The target is an Asp23/Gls24 family envelope stress response protein from the Bacteroidota/Chlorobiota group.

Target sequence: MAVLGSDISIDLHIVGDVELDTIRGIVQNNGRLRPELAKDLRRAIEDTTRDIIEDAGVTGCTLSVNLSLVEETVPGAPRQRVDARLDVEGDRSQLAAVDNALDTPKRARISDAAEACLDERLQERGLTDVVDCTVIVPPVQFR

Starting antibody Fv, with its heavy chain (HC) and light chain (LC) each numbered sequentially: VH: QVQLVQSGAEVKKPGASVKVSCETSGYNIEDYIMSWVRQAPGHGLEWMGWIYSEYNWINYAQKLQGRVTMTTDTSTSTAYMELRSLRSDDTAVYYCARSSEDSPAMAYWGQGTLVTVSS VL: DIQMTQSPSSVSASVGDRVTITCRASQGIRKKLAWFQHKPGKAPKLLIYAASNLQSGVPSRFSGSGSGTDFTLTISSLQPEDFATYYCQQYHGYTYTFGQGTRLEIK

The two are predicted to dock like this:
């Protein structure tokens, strides 16, 4: 069995007049990722990935998404980052097919699903004008 | 201070290749998306592709797929765009552009490189 | 690819006028939109990112609005130096696209 994975980054960038602690409060409570957000992100990434894989005719792979909080300070542009480690476990022939299926348009569907989770939270809090969410789903690689 | 300084103008014949360089300073070239944009005379801006060296991830505009190669050399902090099998309609000013700190928007631009393709 | 359509293709206006340029995306792009000013012989200049955020060093007479598919750039009081071509550009997907441009002429 082998593992094919993508190290997904989910970034909330301050782009207006808002404090970093307000941004942190969207994704975390007391240093822990908010459970409802974690559940929604995990589901969005896993379900979208599974749909892509199954549409390509691949069955029997195990998907997992592990989320972690990352505080990253960039001079002049503080942000809140969440990393999502997407892993697909299967045999080599299954994973070769998965690699082929997860092309750039398909990974864009995964990023869009994750962005929707964050965008919903931003809209609920009236922050869409001062916070920008960027999700990057890099090409998958064997681990 | 972020700076992008491009190589000088070039004149090429149809069928040749051109490689434009973009020397960067003031940041680590691996950390930001570098896009290439061109403008042919009388036309609008056209995005050609980008490279994100941190992830070894490159996307090209569909119309240029197979003719363009984008690379970086981290030891010299220089990005390169090579366009092969040149045609007269590849005559354009070519720009490198780096993403901002706050978004993928292209905030920092090179001065432009004129490439003329003529027989 | 996401197509970006600008309107109008060109506009003539006087110093002091208010000018509005629109940009429509072929699908939803949230607020992942930038506006650029481009003058002959110079590199494009980023004016606005995230649909409404003014880039550092850009005069406050420039503003942007919109979300989803419909976006506007407004110049509240035209100055002689605003003669240029203006482009919208989406960065929602992994392939970026520009609008066709709007040429602003000052009378």
């Amino acid at each position: 069995m082998a593992v094919l994975g993508s190290d997904i980054s989910i970034d909330l960038h301050i782009v207006g007049d808002v404090e970093l602690d307000t941004i942190r409060g969207i994704v975390q409570n007391n240093g822990r990722l908010r459970p409802e957000l974690a559940k929604d992100l995990r589901r969005a990434i896993e379900d979208t990935t599974r749909d892509i894989i199954e549409d390509a005719g691949v069955t029997g792979c195990t998907l997992s998404v592990n989320l972690s909080l990352v505080e990253e300070t960039v001079p002049g542009a503080p942000r809140q980052r969440v990393d999502a480690r997407l892993d697909v476990e299967g045999d080599r022939s299954q994973l070769a097919a998965v690699d082929n299926a997860l092309d750039t348009p398909k990974r864009a569907r995964i990023s869009d699903a994750a962005e929707a989770c964050l965008d919903e939270r931003l809209q609920e809090r009236g922050l869409t004008d001062v916070v920008d969410c960027t999700v990057i789903v890099p090409p998958v690689q064997f681990r | 201070q972020v700076q992008l300084v491009q190589s000088g103008a070039e004149v090429k014949k149809p069928g040749a290749s051109v490689k434009v360089s973009c020397e960067t300073s003031g940041y680590n070239i691996e950390d930001y998306i570098m896009s290439w944009v061109r403008q042919a005379p009388g036309h609008g801006l056209e995005w050609m592709g980008w490279i994100y060296s941190e992830y070894n991830w490159i996307n090209y505009a569909q119309k240029l797929q197979g003719r363009v190669t984008m690379t970086t050399d981290t030891s010299t902090s220089t990005a390169y765009m090579e366009l092969r099998s040149l045609r007269s309609d590849d005559t354009a000013v070519y720009y490198c552009a780096r993403s901002s700190e706050d978004s993928p928007a292209m905030a920092y631009w090179g001065q432009g490189t004129l490439v003329t393709v003529s027989s | 690819d996401i197509q970006m359509t600008q309107s109008p293709s060109s506009v003539s206006a006087s110093v002091g006028d208010r000018v509005t340029i629109t940009c429509r995306a072929s699908q939803g792009i949230r607020k992942k939109l930038a506006w650029f000013q481009h003058k002959p012989g110079k590199a494009p200049k980023l004016l606005i990112y995230a649909a409404s955020n003014l880039q550092s060093g850009v005069p406050s007479r420039f503003s942007g609005s919109g979300s989803g598919t419909d976006f506007t750039l407004t110049i509240s009081s035209l100055q002689p130096e605003d003669f240029a071509t203006y482009y919208c550009q989406q960065y929602h997907g992994y392939t970026y696209t520009f609008g066709q441009g709007t040429r602003l002429e000052i009378k």

Every structure and binding outcome here is computed, not measured.

Trial 1 changes HC Trp57 to Val and LC Asn53 to Tyr. The tryptophan, in CDR-H2, lies across target Ile136 through Pro139, while the asparagine, in CDR-L2, hydrogen-bonds to the backbone of target Val15. The predicted interaction loses much of its strength against the incumbent, here the starting design. No reliable pose emerges. Valine probably covers too little of that nonpolar stretch, though either substitution could be responsible.

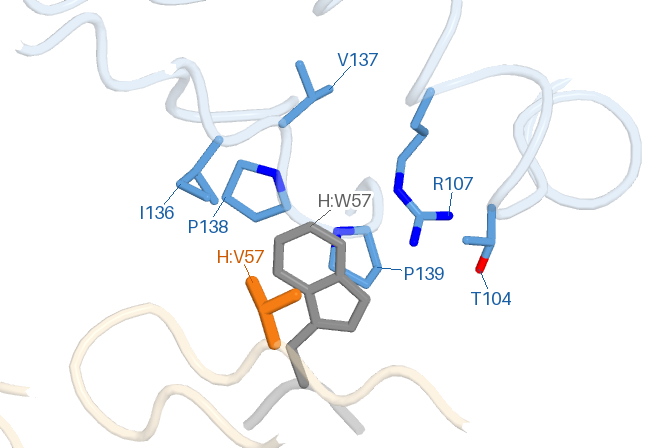
HC Trp57 to Val near target Ile136 through Pro139, with the old side chain gray, the new one orange and target residues blue. In every panel, a dashed line is a polar contact in that particular model; only those that persist from model to model count as bonds in the text.

Trial 2 changes HC Asn59 to Tyr and LC Tyr94 to Phe. The asparagine only grazes target Thr104. The tyrosine, in CDR-L3, rests against target Thr104, Arg107 and Ala108 and hydrogen-bonds to Ser111 and the Val137 backbone. Modelling suggests much poorer binding, with no dependable placement. Phenylalanine keeps the ring but lacks the hydroxyl, so lost hydrogen bonds are a plausible cause.

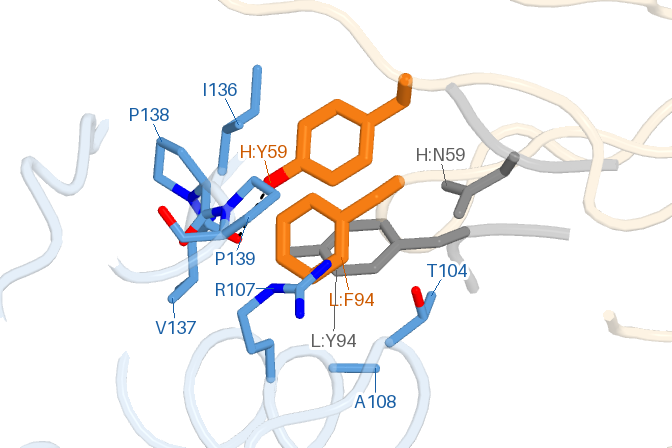
LC Tyr94 to Phe and HC Asn59 to Tyr, near target Thr104, Arg107, Ala108 and Val137.

Trial 3 takes the same LC Tyr94 to Thr, along with HC Asp102 to Thr in CDR-H3, where the aspartate brushes target His13, Gly76 and Ala77. The predicted change in binding is a large decrease, and the pose is uncertain. Threonine has a hydroxyl but is presumably too short to reach the tyrosine's partners.

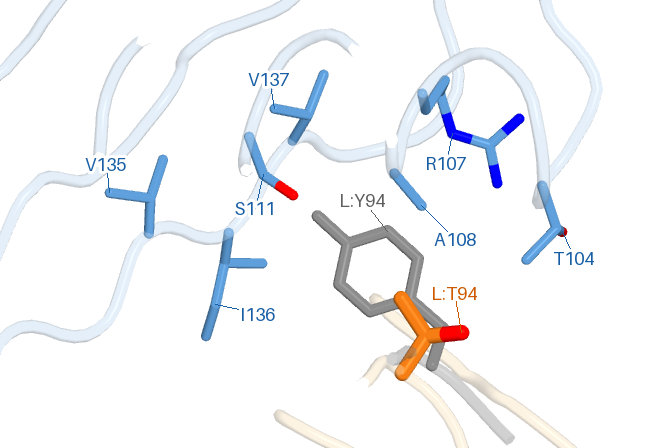
LC Tyr94 to Thr, with target Thr104, Ala108, Ser111 and Val137.

Trial 4 changes HC Trp57 to Pro, opposite target Ile136 through Pro139, and LC Tyr49 to Arg, at a framework position touching target Val15. The computed verdict is greatly reduced binding. There are no trustworthy contacts to inspect, but both substitutions take an aromatic ring off a nonpolar surface, and proline may also distort CDR-H2.

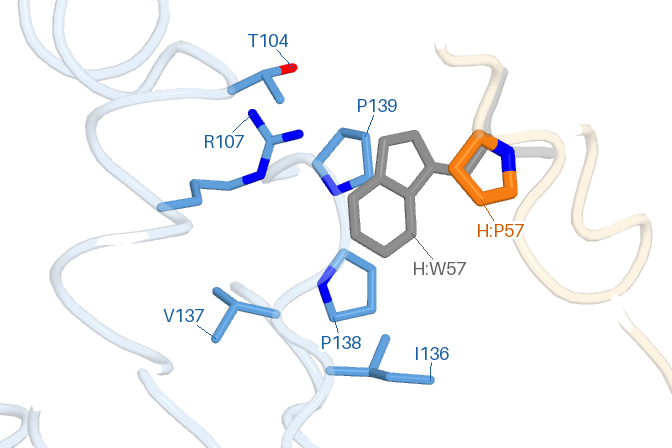
HC Trp57 to Pro, laid onto the earlier pose beside target Ile136 through Pro139.

Trial 5 changes HC Tyr55 to Asp and LC Lys31 to Phe. The tyrosine leans on target Pro138, and the lysine, in CDR-L1, forms a salt bridge with target Asp129. Prediction places the variant far below the incumbent, without a settled pose. Losing the ring against proline, the charge pair, or both could account for it.

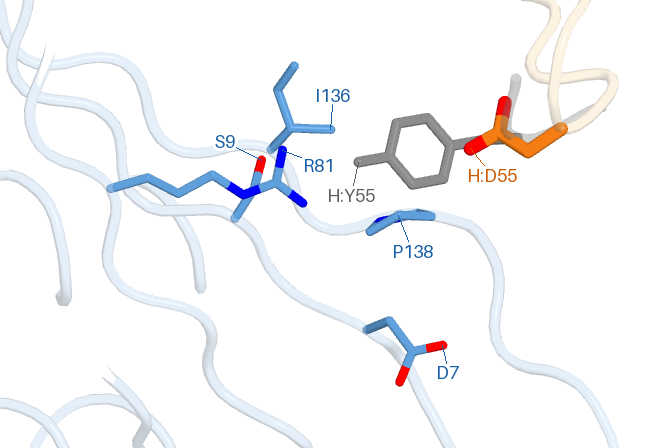
HC Tyr55 to Asp, laid onto the earlier pose near target Arg81, Ile136 and Pro138.

Trial 6 changes HC Asn59 to His, at the fringe by target Thr104, and LC Lys32 to His. This lysine bridges target Glu115 and Asp132 and hydrogen-bonds to the Cys133 backbone. The modelled interaction is far weaker than the incumbent's, and its geometry is unresolved. Histidine, shorter and mostly neutral, seems unlikely to hold both carboxylates.

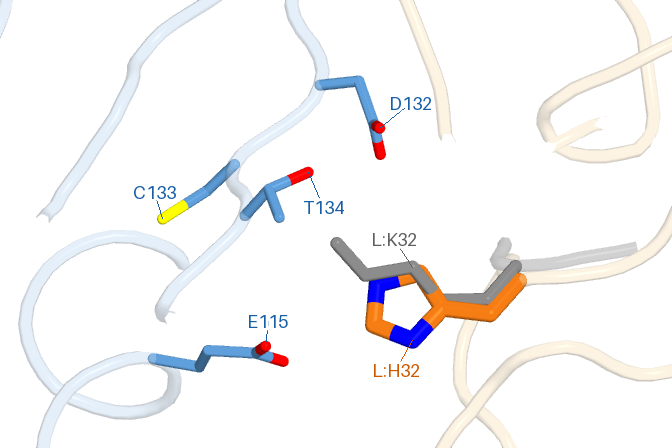
LC Lys32 to His, laid onto the earlier pose with target Glu115, Asp132 and Cys133.

Trial 7 makes one substitution, LC His92 to Tyr, where the CDR-L3 histidine hydrogen-bonds to target Asp112. The calculation suggests poorer binding. The variant cannot be placed with confidence, but the longer ring may be unable to reproduce that bond.

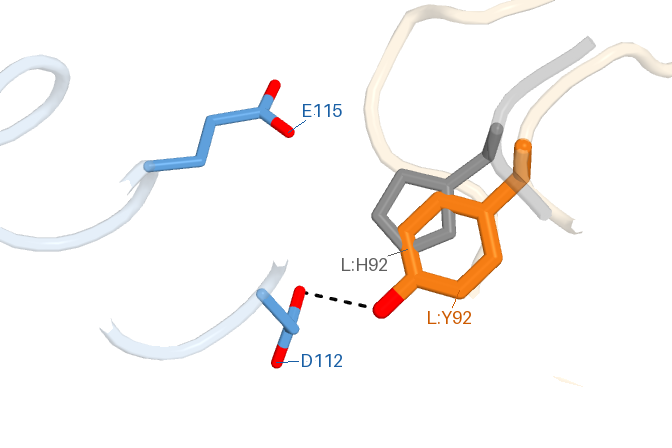
LC His92 to Tyr, beside target Asp112 and Glu115.

Trial 8 changes HC Asn59 to Arg, again by target Thr104, and LC Arg30 to Ile. The original arginine in CDR-L1 pairs with Asp112, Glu115 and Asp119 along a target helix. Predicted binding drops sharply, and no clear pose remains. Isoleucine offers those acids nothing, which is the likeliest explanation, although HC Asn59 has not been varied alone and cannot be cleared.

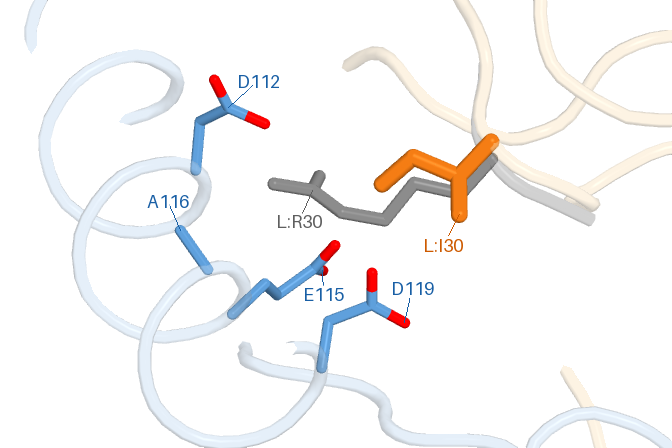
LC Arg30 to Ile, laid onto the earlier pose facing target Asp112, Glu115 and Asp119.

Trial 9 changes HC Ala105 to Ile and LC Lys31 to Arg. The alanine, in CDR-H3, has no lasting target contact, and the lysine pairs with target Asp129. The predicted verdict is greatly improved binding, and both substitutions enter the new incumbent. LC Arg31 lies against target Thr128 and Asp129 and hydrogen-bonds to the Thr128 backbone. LC Arg30 adds contacts with target Ala116 and the Asp112 backbone, and HC Trp57 gains a hydrogen bond to target Thr104, while LC Tyr94 leaves target Arg107. Arginine's reach may seat the loop better, but HC Ile105, still off the target, could help indirectly.

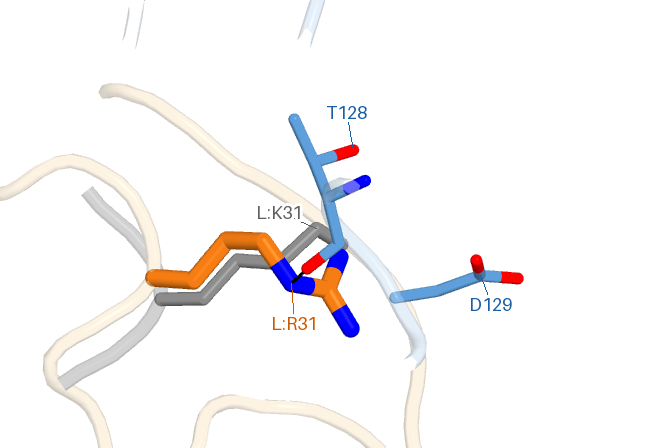
LC Lys31 to Arg, with target Thr128 and Asp129.

Trial 10 changes HC Tyr55 to Leu, over target Pro138, and LC Lys32 to Trp, between target Glu115 and Asp132. Modelling ranks the pair far below the incumbent and yields no reliable complex. As with histidine, the lysine's charge is gone, and the bulky indole may also crowd the site.

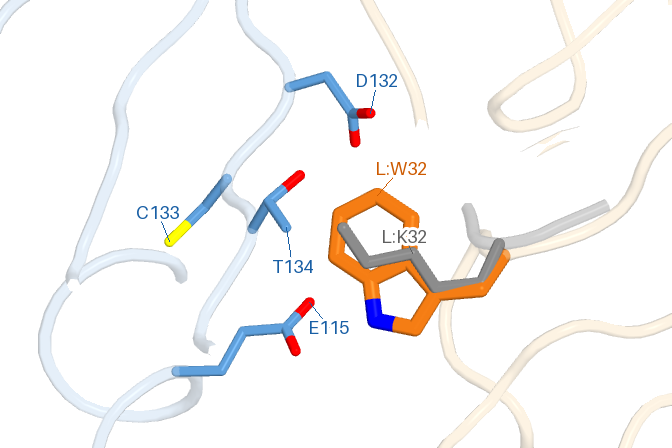
LC Lys32 to Trp, laid onto the earlier pose near target Glu115, Asp132 and Cys133.

Trial 11 changes only LC Arg31 to Tyr, at the contact with target Thr128 and Asp129. The predicted interaction loses a great deal of strength. Although the pose is uncertain, the loss belongs to this one position. The acidic target loop apparently prefers a flexible cation to an aromatic ring, consistent with the earlier phenylalanine variant.

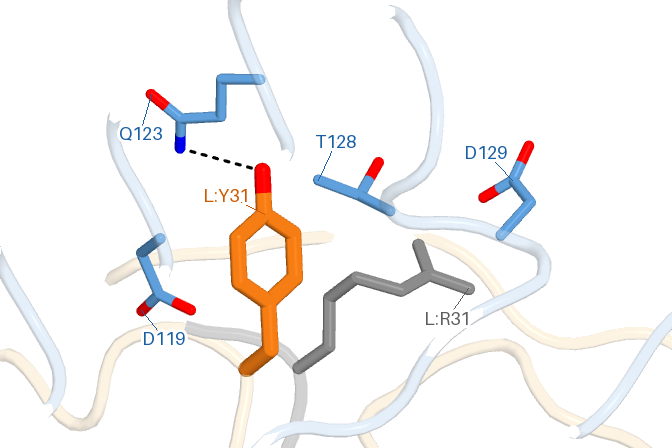
LC Arg31 to Tyr, near target Asp119, Gln123, Thr128 and Asp129.

Trial 12 changes HC Asp102 to Gln and LC Arg30 to Thr. The aspartate now skims target His13 and Thr134, while the arginine holds the helix acids. The prediction suggests much poorer binding. HC Gln102 settles against target His13 and makes a backbone hydrogen bond to it, but LC Thr30 scarcely reaches target Glu115 and Asp119. HC Trp57 also loses its hydrogen bond to target Thr104. The missing salt bridges probably outweigh anything glutamine adds.

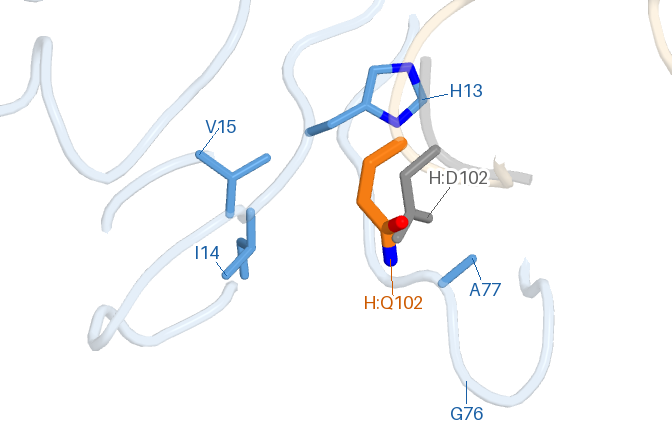
HC Asp102 to Gln, with target His13, Val15, Gly76 and Ala77.

Trial 13 returns LC Arg31 to Lys and changes LC Lys32 to His, altering the side chains that meet target Thr128, Asp129, Glu115 and Asp132. The computed change in binding is a large decrease, with no convincing pose. Since lysine at LC position 31 was compatible with the starting complex, suspicion falls more on the histidine, though the reversion may cost something too.

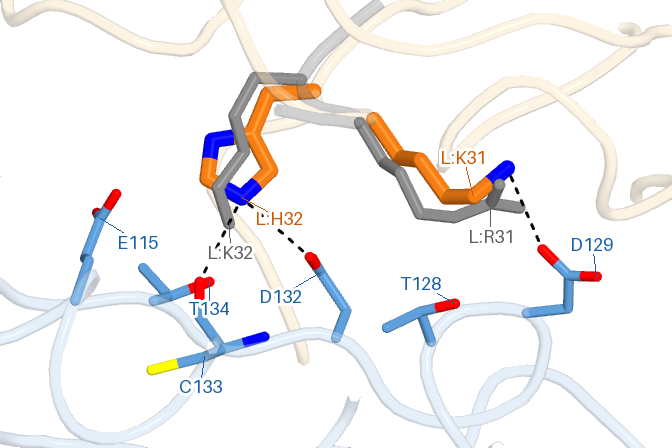
LC Arg31 to Lys and LC Lys32 to His, with target Glu115, Thr128, Asp129 and Asp132.

Trial 14 changes HC Pro104 to Phe in CDR-H3, where the proline only just meets target Thr134. The modelled verdict is improved binding, and the variant becomes the incumbent. The new ring lies on target Thr134 and Ile136, whose side chains project from the same face of a strand. It likely buries surface that proline left open.

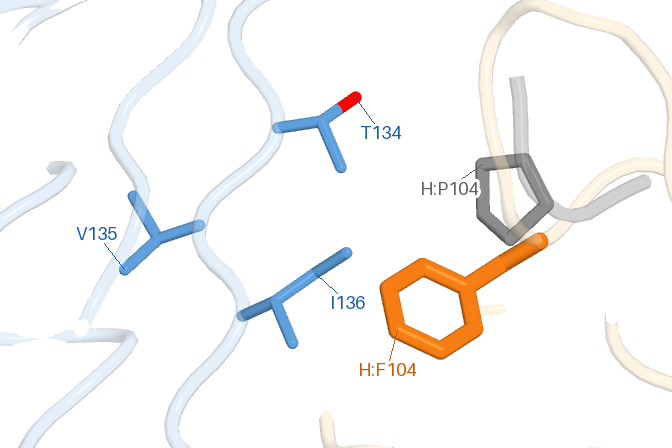
HC Pro104 to Phe, beside target Thr134, Val135 and Ile136.

Trial 15 changes the neighbouring HC Ser103 to Asn, at a glancing contact with target Thr134 and Ile136. Prediction puts it about level with the incumbent, so serine stays. Asparagine touches the same residues just as lightly, which may explain the indifference. A new contact between HC Tyr55 and target Ile136 brings no evident benefit.

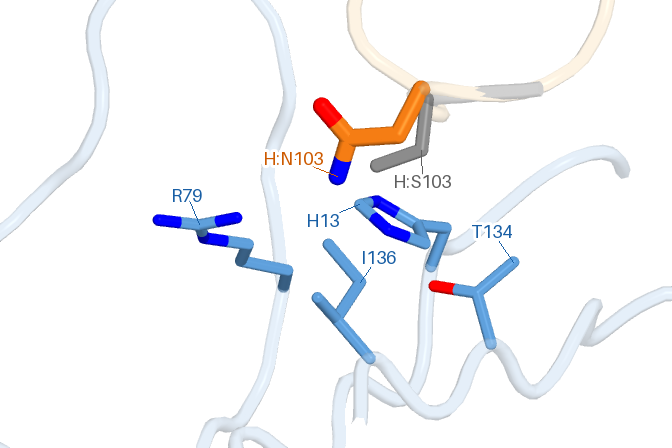
HC Ser103 to Asn, near target His13, Arg79, Thr134 and Ile136.

Trial 16 changes HC Trp57 to Phe and LC Tyr91 to Phe. The tryptophan hydrogen-bonds to target Thr104 and covers Arg107 and Val137 through Pro139, while the tyrosine grazes target Asp132. The predicted interaction is much weaker than the incumbent's. HC Phe57 contacts target Ile136, Pro138 and Pro139 but gives up Thr104 and Arg107, and LC Phe91 has no persistent partner. The smaller ring seems unable to span helix and loop, though the lost LC hydroxyl may matter as well.

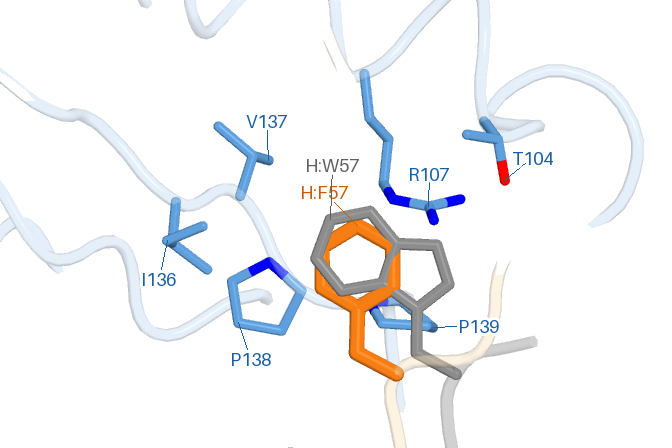
HC Trp57 to Phe, with target Thr104, Arg107 and Ile136 through Pro139.

Trial 17 changes HC Ile58 to Val in CDR-H2 and LC Tyr96 to Leu in CDR-L3. Neither original residue touches the target consistently. Modelling suggests better binding, and both substitutions are kept. HC Val58 merely brushes target Thr104, and LC Leu96 makes no regular contact. Elsewhere, HC Asn59 closes onto target Thr104, HC Glu101 and HC Asp102 form salt bridges with target Arg79, and HC Phe104 leaves target Ile136. The substituted residues' own contacts do not explain the gain, which may come from a shift in the loops.

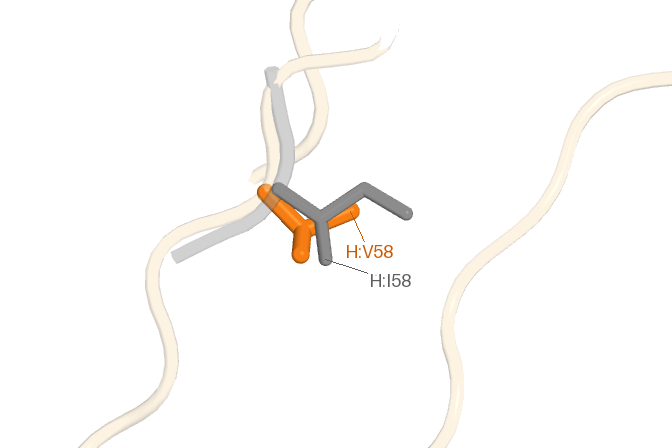
HC Ile58 to Val, with no target residue near enough to be drawn.

The best design is this last incumbent, predicted to bind far better than the start, with a confidently modelled interface. It carries HC Ile58 to Val, HC Pro104 to Phe, HC Ala105 to Ile, LC Lys31 to Arg and LC Tyr96 to Leu.

Final sequence: VH: QVQLVQSGAEVKKPGASVKVSCETSGYNIEDYIMSWVRQAPGHGLEWMGWIYSEYNWVNYAQKLQGRVTMTTDTSTSTAYMELRSLRSDDTAVYYCARSSEDSFIMAYWGQGTLVTVSS VL: DIQMTQSPSSVSASVGDRVTITCRASQGIRRKLAWFQHKPGKAPKLLIYAASNLQSGVPSRFSGSGSGTDFTLTISSLQPEDFATYYCQQYHGYTLTFGQGTRLEIK

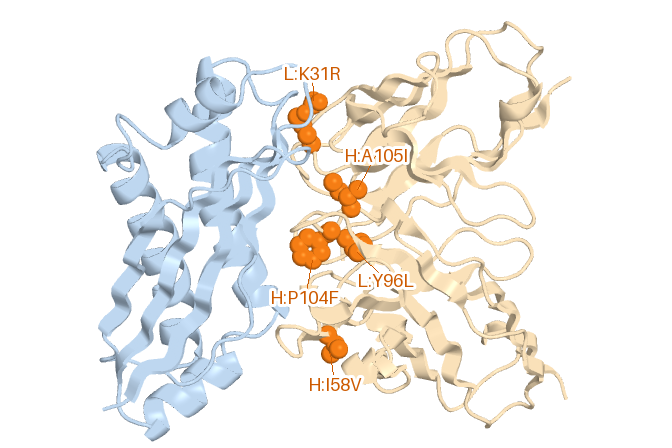
The whole final complex, with the target pale blue, the binder pale orange and side chains that differ from the start as orange spheres.

Against this target, the predictions favor long, positively charged side chains in CDR-L1. LC Arg30 serves target Asp112, Glu115 and Asp119, LC Arg31 meets target Thr128 and Asp129, and LC Lys32 links target Glu115 to Asp132. Every variant that put an uncharged residue at one of these positions fared far worse, although only position 31 was tested alone.

They also favor large aromatics that can hydrogen-bond, namely HC Trp57 and LC Tyr94, between the target's Thr104 helix and the segment around Val137. HC Tyr55 covers target Pro138, and LC Tyr49 and LC Asn53 hold target Val15. Shrinking the central rings or removing their polar groups looks costly, on the evidence of paired substitutions, and histidine is preferred to tyrosine at LC position 92.

The room for predicted gains lies around these anchors: a phenylalanine at HC position 104 facing the target's Thr134 strand, and possibly acidic CDR-H3 residues within reach of target Arg79 and Arg81, along with aliphatic substitutions just outside the contact surface.